A leucine in a loop, set between a cysteine and a glutamate, is the landmark of this site on rubredoxin, a small iron-binding electron carrier. The target comes from Euryarchaeota, and the binder is a nanobody of 121 residues. All structures and effects described here are computed, and real binding may differ.

Target sequence: MQRGRYGLQKRLKTRIISDKVFNTKGELMSMAKWQCLECAYMYNPEKGDKSQNVPPGTPFEKLPKTWRCPECKVSIQKYGVFVRRD

Starting nanobody: QVQLQESGGGLVQAGGSLRLSCAASGTISNFKWEGWYRQAPGKEREFVAAIRRTGKTHYADSVKGRFTISRDNAKNTVYLQMNSLKPEDTAVYYCAVFGRSSDSGPPTEYWGQGTQVTVSS

Computed backbone of the complex, before any changes:
């Protein structure tokens, strides 16, 4: 589970978390889309990534460390390569 | 420093076409891709289209086949040709440029002020 707590230090995240995420486990609440800054590919948790055996419903935070952008192949571990989108 | 200025928005009837432009002033070094996003009243901003430095394009499913993104490098301008417009395409359209200062550095994002597109039925 990854929270944007550092965003809380400077400015409270204005998005209503209950619009997108409202379970008590935390793991299933993160259904935000994430976009590759190398090539613009958008990871959509609702669709997953069949090419790397990631089933639909998989939050970005649950992607394996070996996962790569299916378009440009950049590693998920590259610093700041994926940015949370709504 | 980069400033992005959108133009070409306006009011159009359903089925019509518009071409948006995003002119950049200043230096855009190390960019990776440029794109368009849109935000309708009461909704979250959503991705529309992107064009990478290589020329490869990406589109949201909702606009595939109707919208075309292109870039004129000599004019430092990105275009969004919007055909077969629908009332659901009504939104403020923002252009953006994305990149990094170095391969290991933090990402950078530059955004325009937005241009209104209104599609009447």
């Amino acid at each position: 589970m990854q929270r944007g707590r550092y965003g809380l230090q400077k400015r409270l995240k204005t998005r209503i978390i209950s619009d997108k995420v409202f379970n008590t486990k935390g793991e299933l609440m993160s259904m935000a889309k994430w976009q590759c800054l190398e090539c613009a590919y958008m990871y959509n948790p609702e669709k997953g990534d069949k090419s790397q055996n990631v089933p639909p419903g998989t939050p970005f935070e649950k992607l394996p460390k070996t996962w790569r952008c299916p378009e440009c192949k950049v590693s998920i571990q590259k610093y700041g390569v994926f940015v949370r989108r709504d | 420093q980069v400033q992005l200025q959108e133009s070409g928005g306006g009011l159009v009837q359903a089925g019509g076409s518009l071409r948006l432009s995003c002119a950049a002033s200043g230096t855009i070094s190390n960019f990776k891709w440029e794109g368009w996003y849109r935000q309708a009243p009461g909704k979250e901003r959503e991705f529309v289209a992107a064009i990478r430095r290589t020329g490869k394009t990406h589109y949201a499913d909702s606009v595939k086949g109707r919208f075309t993104i292109s870039r004129d490098n000599a004019k430092n301008t990105v275009y969004l040709q919007m055909n077969s417009l629908k009332p659901e395409d009504t939104a403020v359209y923002y252009c953006a440029v994305f990149g990094r200062s170095s391969d290991s550095g933090p990402p950078t994002e530059y955004w325009g002020q937005g241009t209104q597109v209104t599609v009447s039925s």

Numbering runs sequentially along each chain, without an antibody scheme. The leucine is target L37, and the starting binder meets it with W33 from CDR1 and with F98 and P107 from CDR3. Binder K32 forms a salt bridge with target E38, while CDR2 lies against target C39, A40 and E71. Each variant is made from the best design so far, the incumbent, and judged against it.

## Variant 1: D103->I

D103->I, in CDR3, is predicted to be tolerated. The aspartate only grazes target K78, and the isoleucine makes no lasting contact. Opposite charges this loosely associated seem to contribute little. The starting design remains the incumbent.

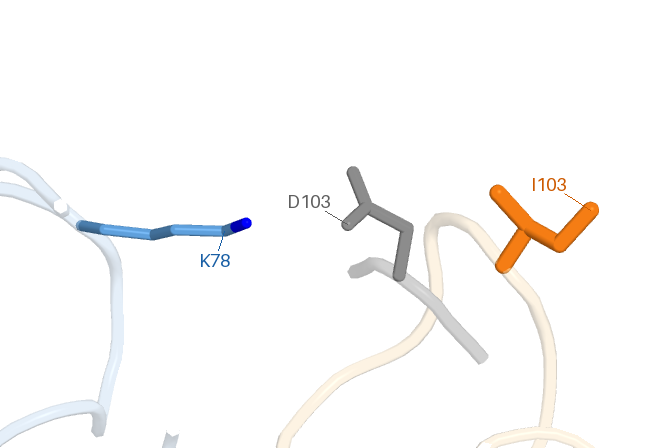
D103->I near target K78, with the old side chain in gray, the new one in orange and target residues in blue. These views use one predicted model apiece and draw its polar contacts as dashes; the discussion ignores those that don't recur across predictions.

## Variant 2: P107->Y

The CDR3 mutation P107->Y is predicted to be advantageous. Proline touches only target L37. Tyrosine keeps that contact, extends across E38, K78, G80 and V81, and forms a hydrogen bond with E38. A broad ring with a polar tip plausibly suits this patch, where nonpolar side chains lie beside an acid. This variant becomes the incumbent.

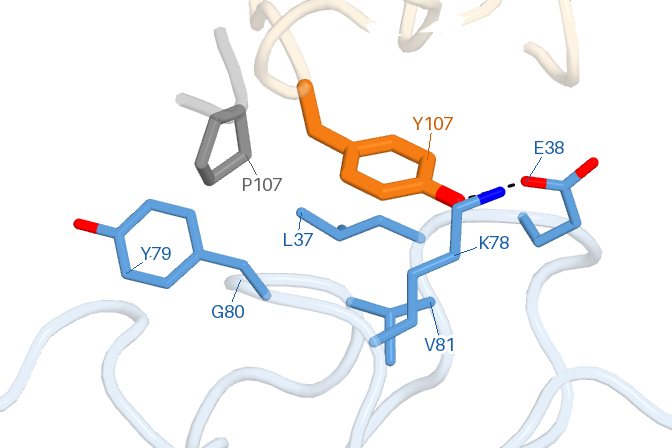
P107->Y with target L37, E38 and K78 to V81.

## Variant 3: E109->W

The prediction for E109->W, further along CDR3, is severely damaging. The binder can no longer be placed reliably on the target. Since the glutamate has no persistent target contact in the incumbent, the contacts do not explain the loss. E109 stays.

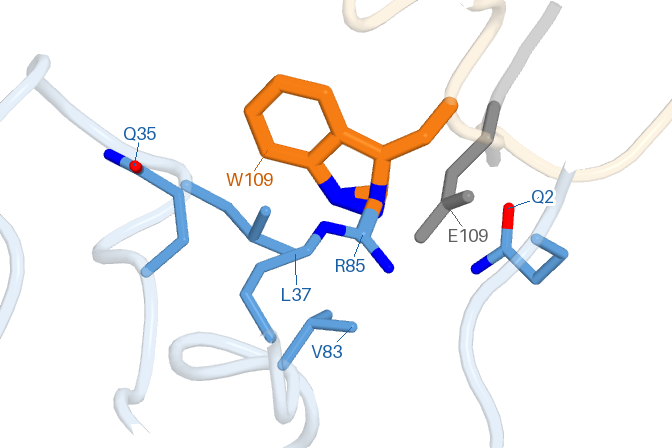
E109->W with target Q2, Q35, L37, V83 and R85.

## Variant 4: Y107->A

Y107->A is expected to be damaging. Alanine reaches only target L37, giving up the wider packing and the hydrogen bond. The binder shifts, and its R100 picks up a salt bridge with target E38, which apparently cannot make up for the missing ring. Tyrosine is retained.

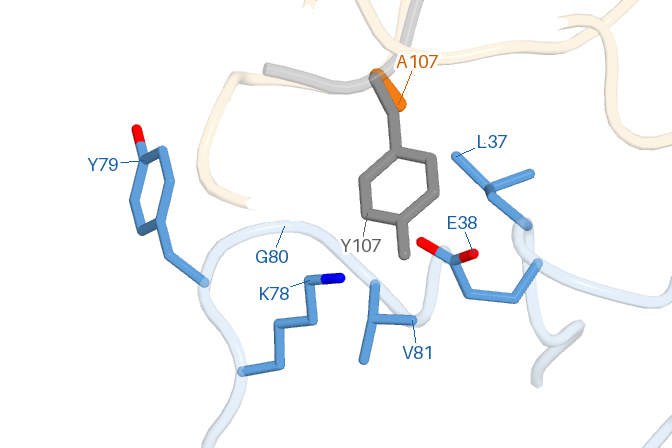
Y107->A with target L37, E38 and K78 to V81.

## Variant 5: H58->Q

In CDR2, H58->Q is predicted to be tolerated. In the incumbent, histidine rests on target A40 and hydrogen-bonds to the backbone of C39. Glutamine bonds to the backbone of A40 instead and lies against Y41, while binder R52 gains contact with target E71. This looks like an even trade, and the incumbent stands.

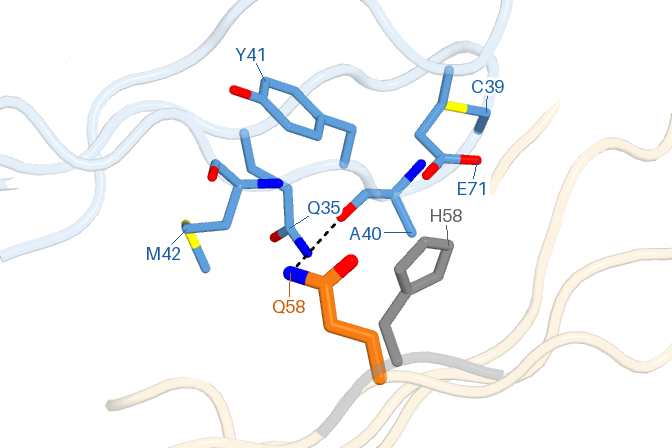
H58->Q with target Q35, C39 to M42 and E71.

## Variant 6: Y107->F

Y107->F comes out as damaging in the prediction. Phenylalanine still covers target L37, E38 and V81, but loses K78, G80 and the hydrogen bond to E38. Binder E44 also moves away from the like-charged target D86, without rescuing the result. Because the two rings differ by just a hydroxyl, that group probably helps both to bond and to seat the tyrosine, which stays.

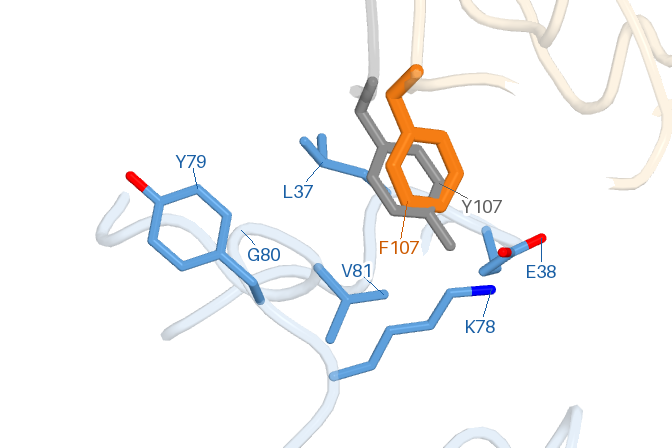
Y107->F with target L37, E38 and K78 to V81.

## Variant 7: W33->M and R100->H

Together, W33->M in CDR1 and R100->H in CDR3 are predicted to be severely damaging, and no dependable binding mode emerges. In the incumbent, tryptophan spans target Q35, L37, C39 and A40 and hydrogen-bonds to the L37 backbone, while arginine sits near the similarly charged K78. Losing so central a ring is a plausible cause, but the two effects cannot be separated. Neither mutation is kept.

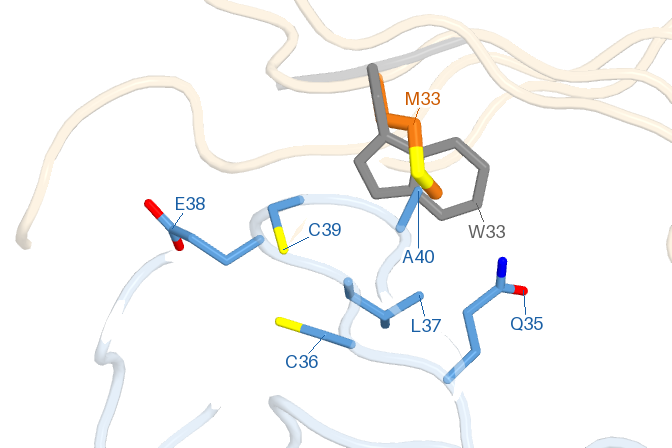
W33->M with target Q35 to A40, the variant laid onto the earlier design's pose.

## Variant 8: E109->D

E109->D is also predicted to be very damaging. Aspartate preserves the charge and is only one carbon shorter, yet the binder's placement becomes uncertain. No lost contact accounts for this, though it suggests that charge alone is insufficient here. The incumbent is unchanged.

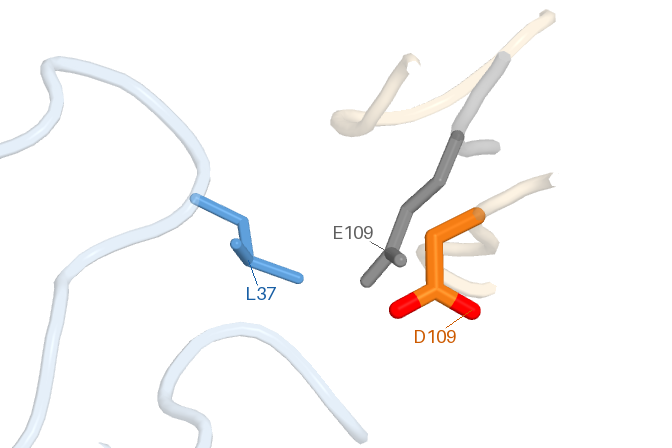
E109->D beside target L37.

## Variant 9: R52->A

The CDR2 mutation R52->A is expected to be tolerated. In the incumbent, arginine leans on target C39, which alanine scarcely reaches. Binder Y107 also loses touch with target K78. Neither contact appears essential, but with nothing gained, R52 remains.

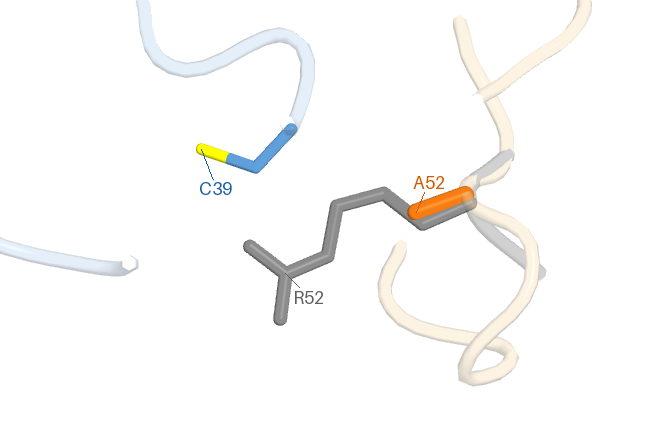
R52->A near target C39, with the old binder laid onto the new pose.

## Variant 10: Y107->G

With Y107->G, the predicted effect is strongly damaging, leaving no well-defined complex. Glycine removes the side chain that covers target L37 and bonds to E38. It may also loosen CDR3, which would help explain why it fares worse than alanine. The mutation is dropped.

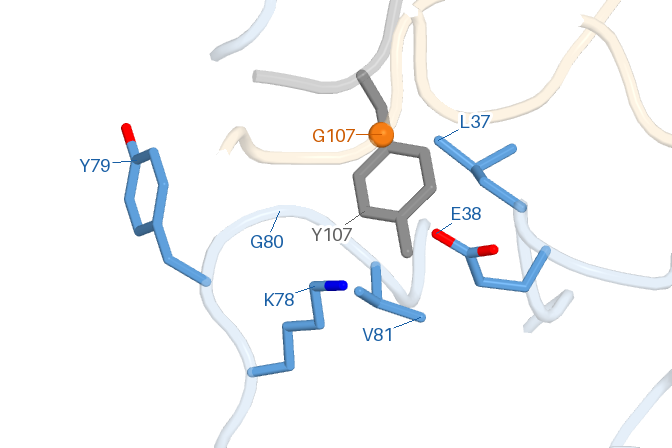
Y107->G with target L37, E38 and K78 to V81.

## Variant 11: R52->M and F98->L

R52->M and F98->L are predicted to be damaging as a pair. Methionine preserves the contact with target C39, and leucine the one with L37. Binder Y107 loses target K78, and binder E109 gains a salt bridge with target R85. These small changes offer no clear explanation. The tolerance of alanine at 52 casts some suspicion on the leucine, but neither mutation is tested alone, and both are discarded.

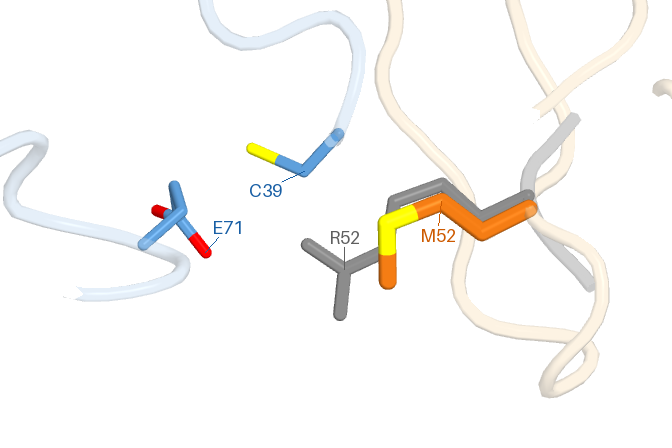
R52->M with target C39 and E71.

## Variant 12: E109->F

E109->F is expected to be highly damaging, again without a trustworthy pose. Large aromatics and a shorter acid have now all fared badly here. Glutamate may support the shape of CDR3, or have the length and charge to reach target R85, as it does in variant 11. The incumbent's contacts establish neither idea, but E109 is kept.

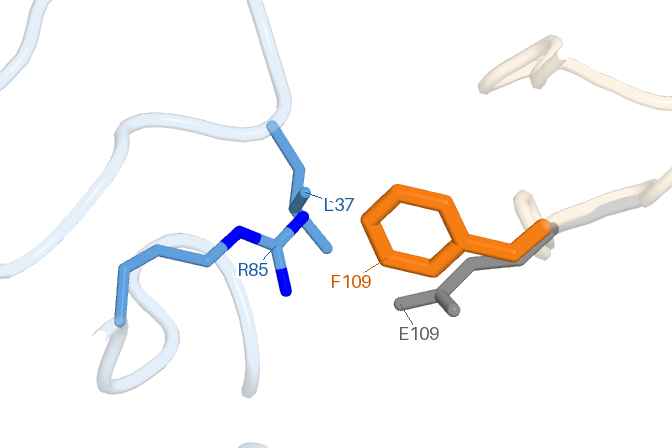
E109->F with target L37 and R85, the variant laid onto the earlier design's pose.

## Variant 13: Y107->R

For Y107->R, the forecast is severely damaging, and the binder finds no convincing position. Arginine could in principle pair with target E38, but it lacks an aromatic ring to lay over L37 and V81 and would bring positive charge toward K78. Either could account for the result. Y107 stays.

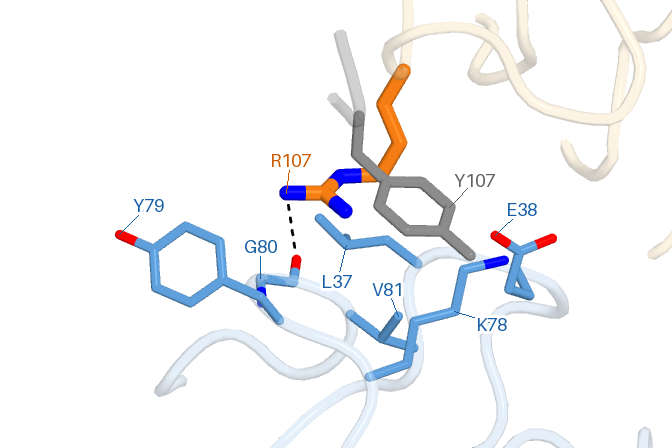
Y107->R with target L37, E38 and K78 to V81.

## Variant 14: W33->F

W33->F is predicted to be advantageous. Phenylalanine packs against the same target residues as tryptophan, Q35, L37, C39 and A40, but cannot donate the hydrogen bond to the L37 backbone. Binder Y107 also lets go of target K78. The gain therefore is not explained by added contacts; perhaps the smaller ring fits this loop more comfortably. The new incumbent carries F33 and Y107.

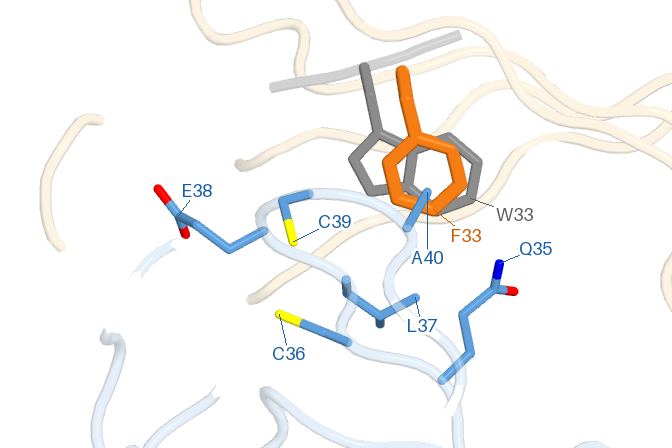
W33->F with target Q35 to A40.

## Variant 15: A50->F and H58->W

Combining A50->F and H58->W in CDR2 is predicted to be very damaging. Alanine just brushes target A40, whereas phenylalanine presses on Q35, A40 and M42. Tryptophan lies against C39, A40 and E71 but loses histidine's hydrogen bond to the C39 backbone. The salt bridge from binder E109 to target R85 appears as well. Despite the extra contacts, two larger rings may overcrowd the space around A40. Neither is carried forward.

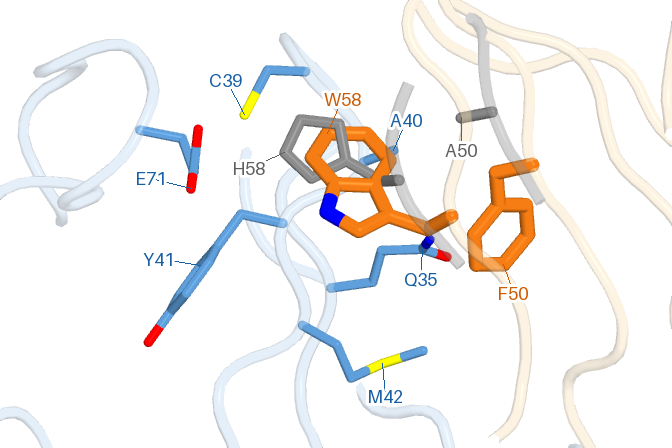
H58->W and A50->F with target Q35, C39 to M42 and E71.

## Variant 16: H58->M and F98->H

The pairing of H58->M with F98->H is predicted to be advantageous. Methionine gives up the backbone hydrogen bond to target C39, keeps contact with A40 and E71, and adds Y41. At 98, phenylalanine's packing on target L37 gives way to histidine's light touch on L37 and R85.

Elsewhere, binder F33 reaches target E38, and target R85 trades a hydrogen bond with binder Y37 for a salt bridge with binder E109. Flexible methionine may follow the surface better, or histidine may make room for that bridge, but the credit cannot be divided. Both mutations enter the incumbent.

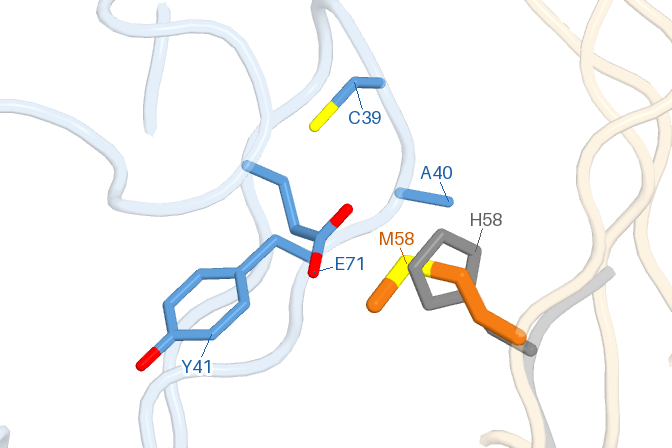
H58->M with target C39, A40, Y41 and E71.

## Variant 17: A50->I

On its own, A50->I is expected to be severely damaging. Isoleucine packs against target A40, which alanine only skims. As with phenylalanine in variant 15, more contact accompanies a poorer result, suggesting that bulk here keeps the surrounding surfaces from settling together. A50 is retained.

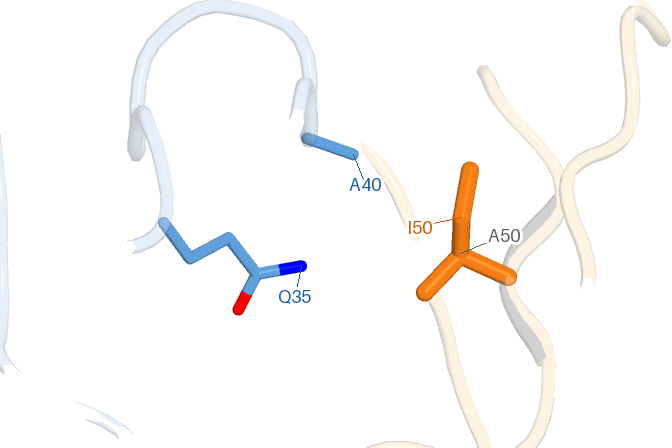
A50->I with target Q35 and A40, the old binder laid onto the new pose.

## Variant 18: S29->E and R53->S

S29->E in CDR1 and R53->S in CDR2 are predicted to be tolerated together. Neither position holds a target contact before or after, which probably explains why the shift in charge matters so little. The incumbent stays.

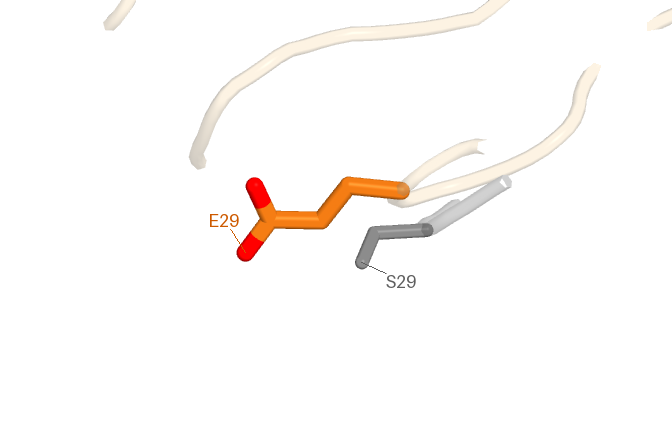
S29->E, with no target residue close enough to be drawn.

## The resulting design

The best design overall is variant 16, carrying W33->F, H58->M, F98->H and P107->Y. It is predicted to be far better than the start, with a confidently modelled interface.

Final nanobody: QVQLQESGGGLVQAGGSLRLSCAASGTISNFKFEGWYRQAPGKEREFVAAIRRTGKTMYADSVKGRFTISRDNAKNTVYLQMNSLKPEDTAVYYCAVHGRSSDSGPYTEYWGQGTQVTVSS

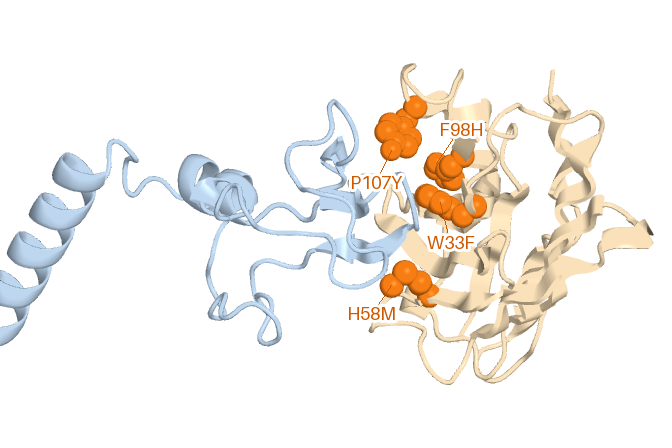
The whole final complex, with the target in pale blue, the binder in pale orange and side chains that differ from the start as orange spheres.

## What this target wants

The predictions favor two aromatic binder residues around target L37. Phenylalanine at 33 covers L37 through A40 and outperforms tryptophan. Tyrosine at 107 covers L37, E38, G80 and V81 and hydrogen-bonds to E38; it is preferred to proline, alanine, glycine, arginine and even phenylalanine.

Near target A40, the predictions favor keeping alanine at binder position 50. Methionine at 58 lies across target A40, Y41 and E71, though its benefit is seen only alongside histidine at 98. Glutamate is favored at 109, where it ends up paired with target R85.

Binder K32, R52 and D61 form further salt bridges with target E38, E71 and K47, respectively. Of these, only R52 is varied, and it appears dispensable. In the framework, binder Y37 hydrogen-bonds to target Q35 and binder F47 rests on target M42, both untested. Binder positions 29, 53 and 103 seem to offer little.

The changes to avoid, on these predictions, are adding bulk at 50, removing the ring or hydroxyl at 107, and replacing E109, even with aspartate.